# A helical minibinder against the chaperone NapD

The binder covers a face of the bacterial chaperone NapD built mostly from β-strands. Valines and other hydrophobic side chains fill the middle of this surface, while glutamates and a polar loop line its edges. The 67-residue minibinder lays two helices across it.

Target sequence: MSRELHVSSLILQVMPPKMASVRQQILSFGNAELSVNDESKLVVVLEGPTEQAILATMDKINALKGVISTAMVYHQCEQLEEEEQ

Starting binder sequence: SRRVASKRQLLFAFAVVVFRLLKEILGPSVKSIRKFLRRVIKKLAKRFGLDMSDAEIEAMISRAQAQ

Computed backbone of the complex, before any changes:
Amino acid sequence: MSRELHVSSLILQVMPPKMASVRQQILSFGNAELSVNDESKLVVVLEGPTEQAILATMDKINALKGVISTAMVYHQCEQLEEEEQ
Amino acid sequence: SRRVASKRQLLFAFAVVVFRLLKEILGPSVKSIRKFLRRVIKKLAKRFGLDMSDAEIEAMISRAQAQ
């Protein structure tokens, strides 16, 4: 179906008391991998079939209680299929 | 045509960026960073249709760490 794979790295600022809840909710999205975190910062790697899917997940992350900010630090797209030349 | 080298280069660039980000922002041990990258790169390699062994993944992480 999808011809592309998008991979993005985000850095989140999270209210420390909400970190565990934020981590659990992001994991439930199914397309995210989470780093170890310090008190307030968390790195999230997202993958998806389109840029729109990535941005939609970012919107969900931004809406979580305790997420102060998100920033996309890296974004890459790769074609999963290549047409004949 | 589908190019394995192009997809491996994408994973390598990803590993470099994420390694640097985690080292600079979180300050965790190299072991913690490598463990995370091992998990993520293995998952992404599968998504890209790459057949990467655990040894190849470790080598990629080591190269990214050296950047």
């Amino acid at each position: 179906m999808s011809r592309e794979l998008h991979v993005s790295s985000l850095i989140l600022q999270v209210m420390p008391p909400k970190m565990a809840s934020v981590r659990q909710q992001i994991l439930s999205f199914g397309n995210a991998e989470l780093s170890v975190n310090d008190e307030s910062k968390l790195v999230v790697v997202l993958e998806g079939p389109t840029e729109q899917a990535i941005l939609a997940t970012m919107d969900k992350i931004n809406a979580l209680k305790g997420v102060i900010s998100t920033a996309m630090v890296y974004h890459q797209c790769e074609q999963l299929e290549e047409e004949e030349q | 045509s589908r190019r394995v080298a192009s997809k491996r280069q994408l994973l390598f660039a990803f590993a470099v960026v994420v390694f640097r980000l985690l080292k600079e922002i979180l300050g965790p041990s190299v072991k913690s960073i490598r463990k995370f990258l091992r998990r993520v790169i293995k998952k992404l390699a599968k998504r890209f249709g790459l057949d990467m062994s655990d040894a190849e993944i470790e080598a990629m992480i080591s190269r990214a760490q050296a950047q």

Binder helix 1 runs from Lys7, beside target Glu78, to Leu26, at the target's Ser35–Asp38 loop. Helix 2 returns past target Glu33 toward target Glu47 and Leu5.

All structures and outcomes here are computed rather than measured, and real binding may differ. Each design is built from and compared with the working design, the best variant up to that point.

## The Ser35–Asp38 loop and the neighboring strand

According to the prediction, the Ile25Val/Leu26Ala variant binds about as well as the starting design. Binder Val25 leaves target Ile11, keeps Lys41 and meets Asn37 and Asp38. Binder Ala26 only grazes target Asp38, where leucine covered Val36 through Asp38. This end of helix 1 seems to tolerate smaller nonpolar residues, but neither mutation is kept.

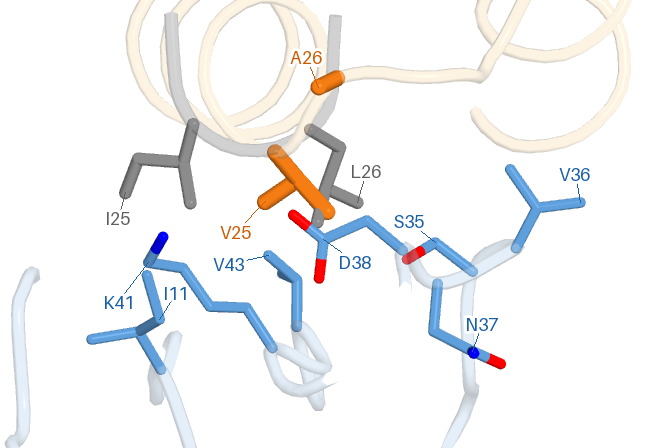
Ile25Val/Leu26Ala near target Ile11, Asn37, Asp38 and Lys41, with old side chains gray, new ones orange and target residues blue. In every panel, a dashed line is a polar contact in that particular model; some don't hold up in repeat predictions, and the text doesn't count them.

With Phe36Ile/Leu44Lys in place, predicted binding falls sharply. Binder Phe36 normally rests against target Glu33, Leu34, Ser35 and Val45, and binder Leu44 against target Val7 and Glu47. The variant cannot be placed reliably on NapD. Losing the broad ring or bringing a charge near a valine could each be responsible.

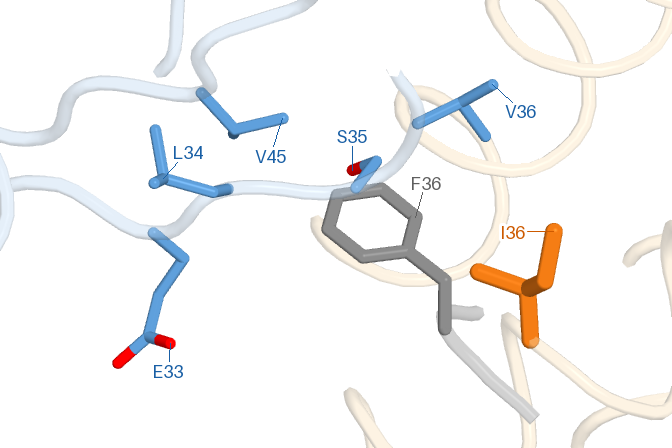
Phe36Ile beside target Glu33, Leu34, Ser35 and Val45.

Binding after Leu26Phe/Phe36Tyr is expected to be reduced. The binder's position becomes uncertain, so its new contacts are unknown. Both mutations add bulk near the target's Ser35–Asp38 loop, which makes crowding a possible cause.

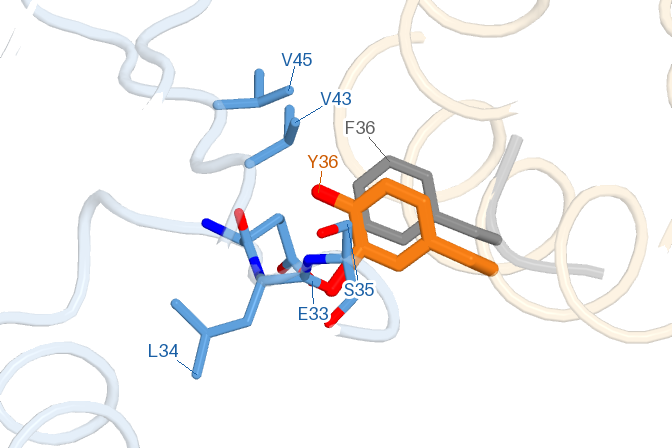
Phe36Tyr with target Glu33, Leu34, Ser35, Val43 and Val45.

Ile25Tyr/Phe36His is modelled as a worse binder, again without a dependable arrangement. Tyrosine may be too large where binder Ile25 meets target Ile11 and Lys41, and histidine offers a smaller, more polar ring than phenylalanine. The two effects cannot be separated.

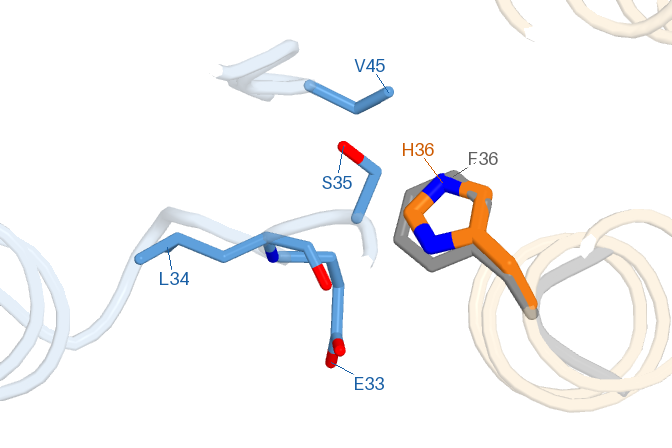
Phe36His, laid onto the working design's pose, near target Glu33, Leu34, Ser35 and Val45.

The prediction has Ile25Glu/Leu26Ser binding less well than the working design, with no clear placement on the target. Since valine and alanine are tolerated at these positions, polarity is a likelier cause than lost bulk. A glutamate here may also be repelled by target Asp38.

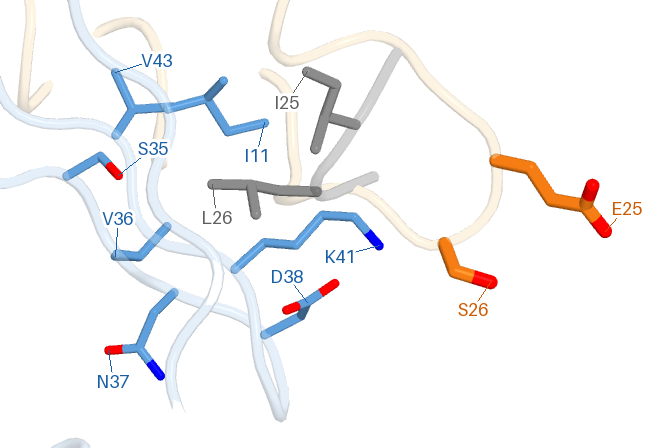
Ile25Glu/Leu26Ser, laid onto the working design's pose, near target Ile11, Asn37, Asp38 and Lys41.

## The edge around Glu47 and Leu5

With Val40Ala/Arg47Glu, computed binding drops steeply. In the working design, binder Val40 touches target Glu33, and binder Arg47 forms a salt bridge with target Glu47. No trustworthy complex emerges for the variant. Reversing the charge plausibly turns attraction into repulsion, though the alanine may contribute.

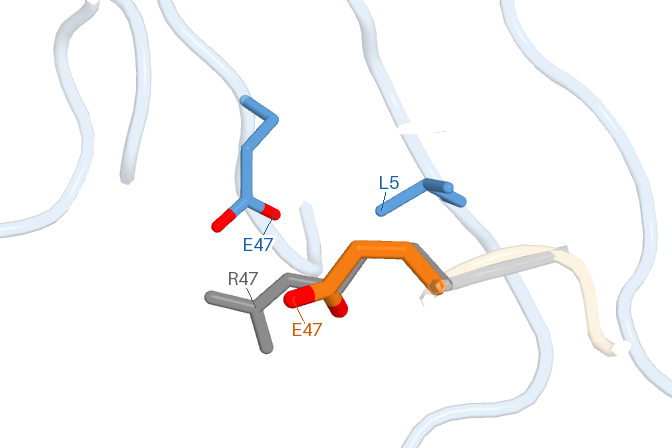
Arg47Glu, superimposed on the working design's pose, with target Leu5 and Glu47.

Predicted binding after Phe48Asn is essentially unchanged. Asparagine still touches target Leu5, suggesting that the ring is dispensable. Elsewhere, binder Ser6 and Leu10 gain contact with target Glu78 and Leu5 respectively, while binder Arg47 loses its packing against target Glu47. The starting sequence remains the working design.

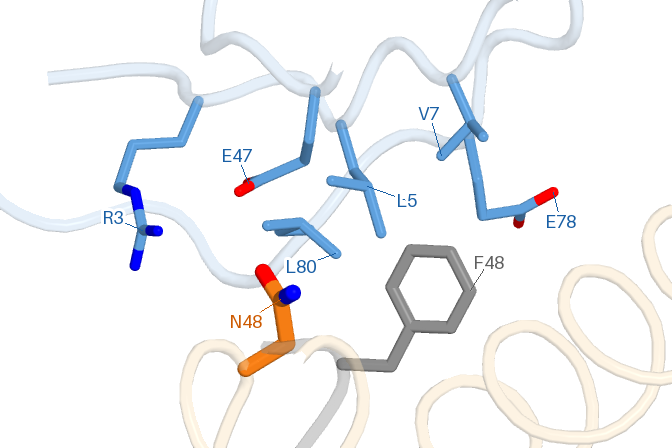
Phe48Asn among target Leu5, Val7, Glu47, Glu78 and Leu80.

## The hydrophobic face of the sheet

Leu10Phe is predicted to make a far better binder. Leucine touches target Gln76 and Glu78, whereas phenylalanine also reaches Val7 and Cys77, probably because its broad ring covers the strands more fully. Binder Phe48 gains target Leu80, while binder Leu44 and Arg47 lose packing against target Val7 and Glu47 respectively. Leu10Phe enters the working design.

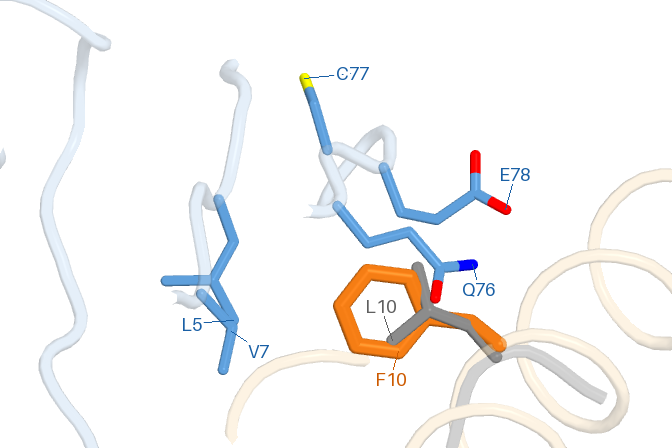
Leu10Phe with target Leu5, Val7, Gln76, Cys77 and Glu78.

According to the prediction, Leu22Ala/Phe36Lys binds far worse than the new working design, and its position is unresolved. Alanine probably cannot cover target Ser35 and Val43 as binder Leu22 does, and lysine puts a flexible, charged chain where a ring lay against target Val45.

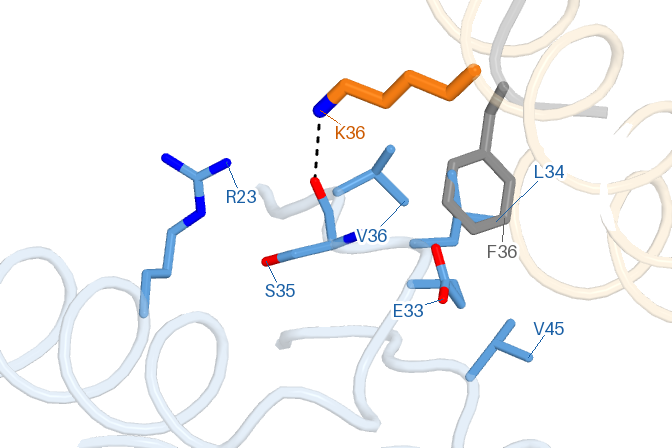
Phe36Lys near target Glu33, Leu34, Ser35 and Val45.

With Phe10Ile/Val18Trp in place, expected binding falls a long way. Binder Ile10 retains only target Glu78. Binder Val18 scarcely reaches target Ser9, whereas tryptophan hydrogen-bonds to it and lies against target Val7 and Val45. Binder Phe14 trades target Val45 for Gln76, and binder Ser6 and Lys7 lose their hydrogen bonds to the target. The cost may come from the missing ring, from tryptophan displacing its neighbor, or both.

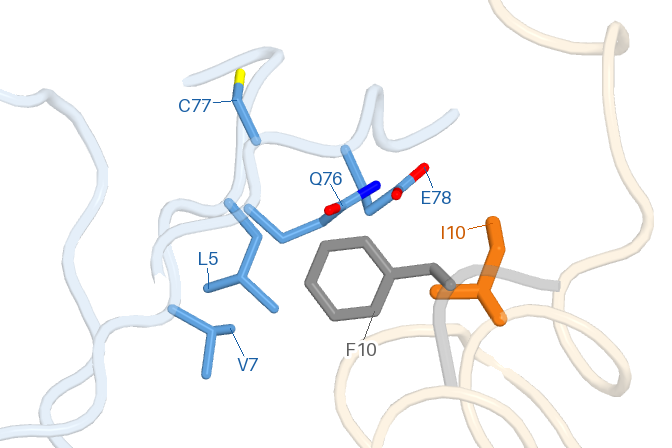
Phe10Ile with target Leu5, Val7, Gln76, Cys77 and Glu78.

Modelled binding after Phe10Ala/Phe36Tyr is greatly reduced. Binder Ala10 offers only a backbone hydrogen bond to target Gln76, and the hydrogen bonds from binder Ser6 and Lys7 again disappear. Binder Tyr36 keeps the phenylalanine's contacts and adds a hydrogen bond to the backbone of target Glu33. This points toward position 10, although tyrosine also appears in an earlier unfavorable pair.

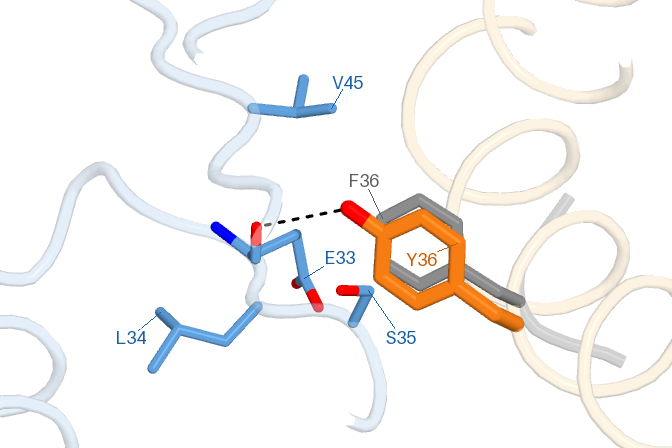
Phe36Tyr against target Glu33, Leu34, Ser35 and Val45.

## The acidic rim and its neighbors

Lys7Arg/Ala13Asn is computed to be a better binder. Binder Lys7 touches target Glu78 and hydrogen-bonds to the backbone of Leu80. Arginine lies against both and bonds to the backbone of target Gln79 instead. Binder Asn13, like alanine, only brushes target Tyr74 and Gln76. Arginine's longer reach is the more visible explanation, but neither mutation is tested alone, and both are carried forward.

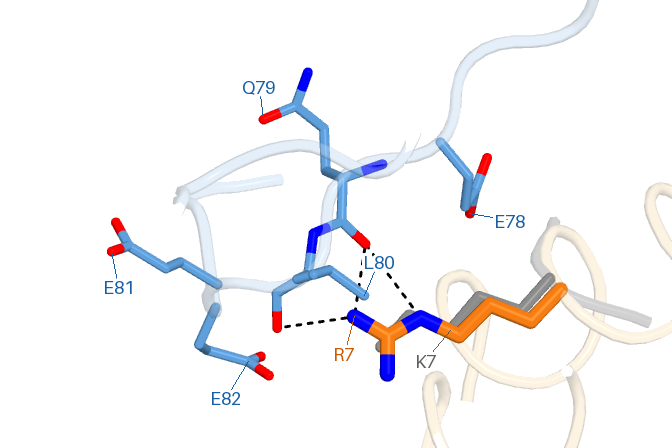
Lys7Arg beside target Glu78, Gln79 and Leu80.

The prediction puts Val17Pro/Phe48Leu level with the working design. Binder Pro17 keeps valine's contact with target Tyr74, and binder Leu48 keeps target Leu5 and Glu78 while losing Leu80. Proline usually strains a helix, and the contacts do not explain why it is tolerated here. Neither mutation is kept.

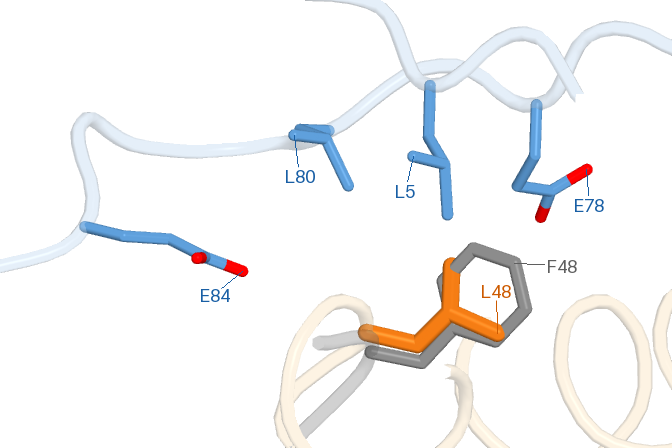
Phe48Leu near target Leu5, Glu78 and Leu80.

With Val40Glu in place, predicted binding falls. The new side chain still touches target Glu33, but now sets one negative charge beside another. That repulsion probably outweighs a new hydrogen bond from binder Asn13 to target Gln76.

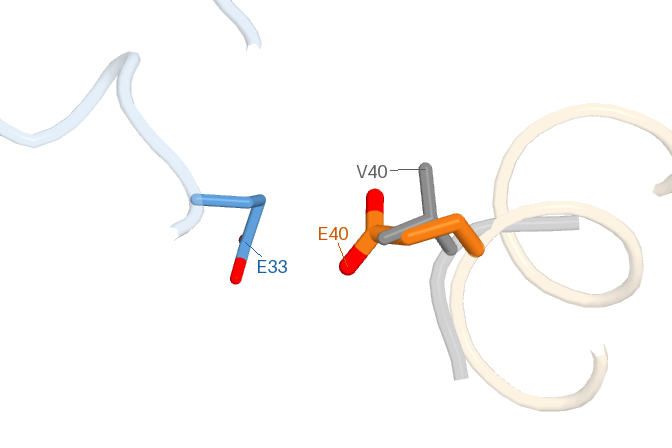
Val40Glu next to target Glu33.

Binding after Arg47Ile is expected to stay about the same. Isoleucine gives up the salt bridge to target Glu47, keeps target Leu5 and adds Leu80, so nonpolar contact may compensate. Losing the bridge alone therefore seems unlikely to explain the Val40Ala/Arg47Glu result. The working design retains arginine.

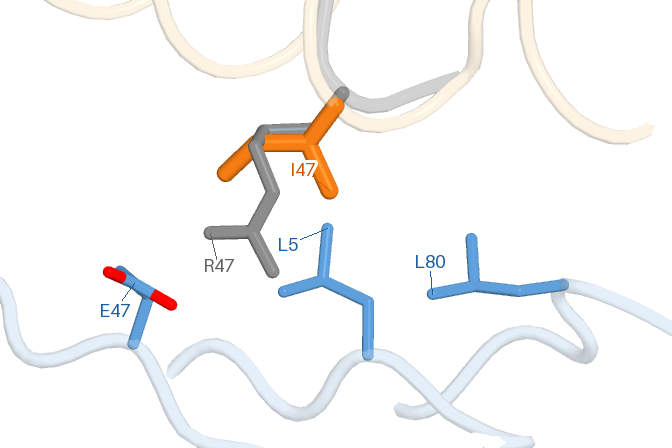
Arg47Ile with target Leu5, Glu47 and Leu80.

Ser6Arg/Pro28Gln is modelled as a better binder. Binder Arg6 replaces serine's hydrogen bond to target Glu78 with packing and a salt bridge, and binder Arg7 now bridges to the same glutamate. In the binder's loop, Gln28 reaches target Val36, where proline has no steady contact. Binder Leu26 also gains target Lys41 and Leu42, while binder Ile25 loses target Asp38. Either mutation could supply the gain, and both are kept.

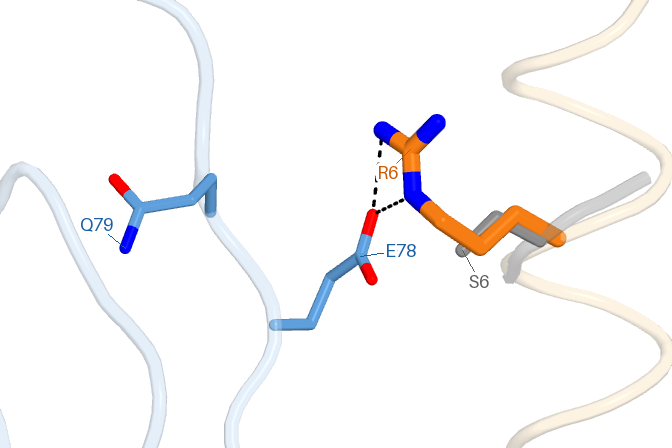
Ser6Arg beside target Glu78 and Gln79.

## The whole interface

The best design overall carries Ser6Arg/Lys7Arg/Leu10Phe/Ala13Asn/Pro28Gln and is predicted to bind far better than the start, with a confidently modelled interface.

Final binder sequence: SRRVARRRQFLFNFAVVVFRLLKEILGQSVKSIRKFLRRVIKKLAKRFGLDMSDAEIEAMISRAQAQ

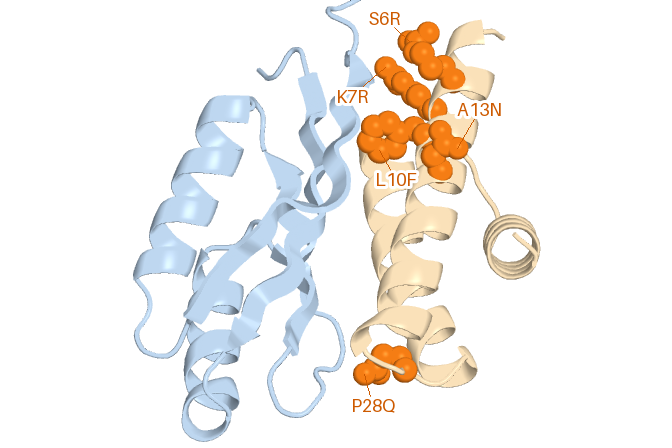
The final complex, with the target pale blue, the binder pale orange and side chains that differ from the start as orange spheres.

The predictions favor a hydrophobic center bordered by positive charge. The clearest preference is for phenylalanine at binder position 10, spanning target Val7 and Gln76 through Glu78. Binder Phe14, Leu21, Leu22, Phe36 and Leu44 cover the target's central valines, although their individual contributions are not isolated. At the rim, the favored design pairs binder Arg6 and Arg7 with target Glu78, and binder Arg39 and Lys43 with target Glu33.

Binder positions 17, 47 and 48 appear more forgiving, and 25 and 26 accept smaller nonpolar residues. The predictions argue against smaller aliphatic residues at position 10, a polar pair at 25 and 26, and acidic side chains facing the target's glutamates. They also favor keeping binder Phe36, since every design that replaces it, always alongside another mutation, fares worse.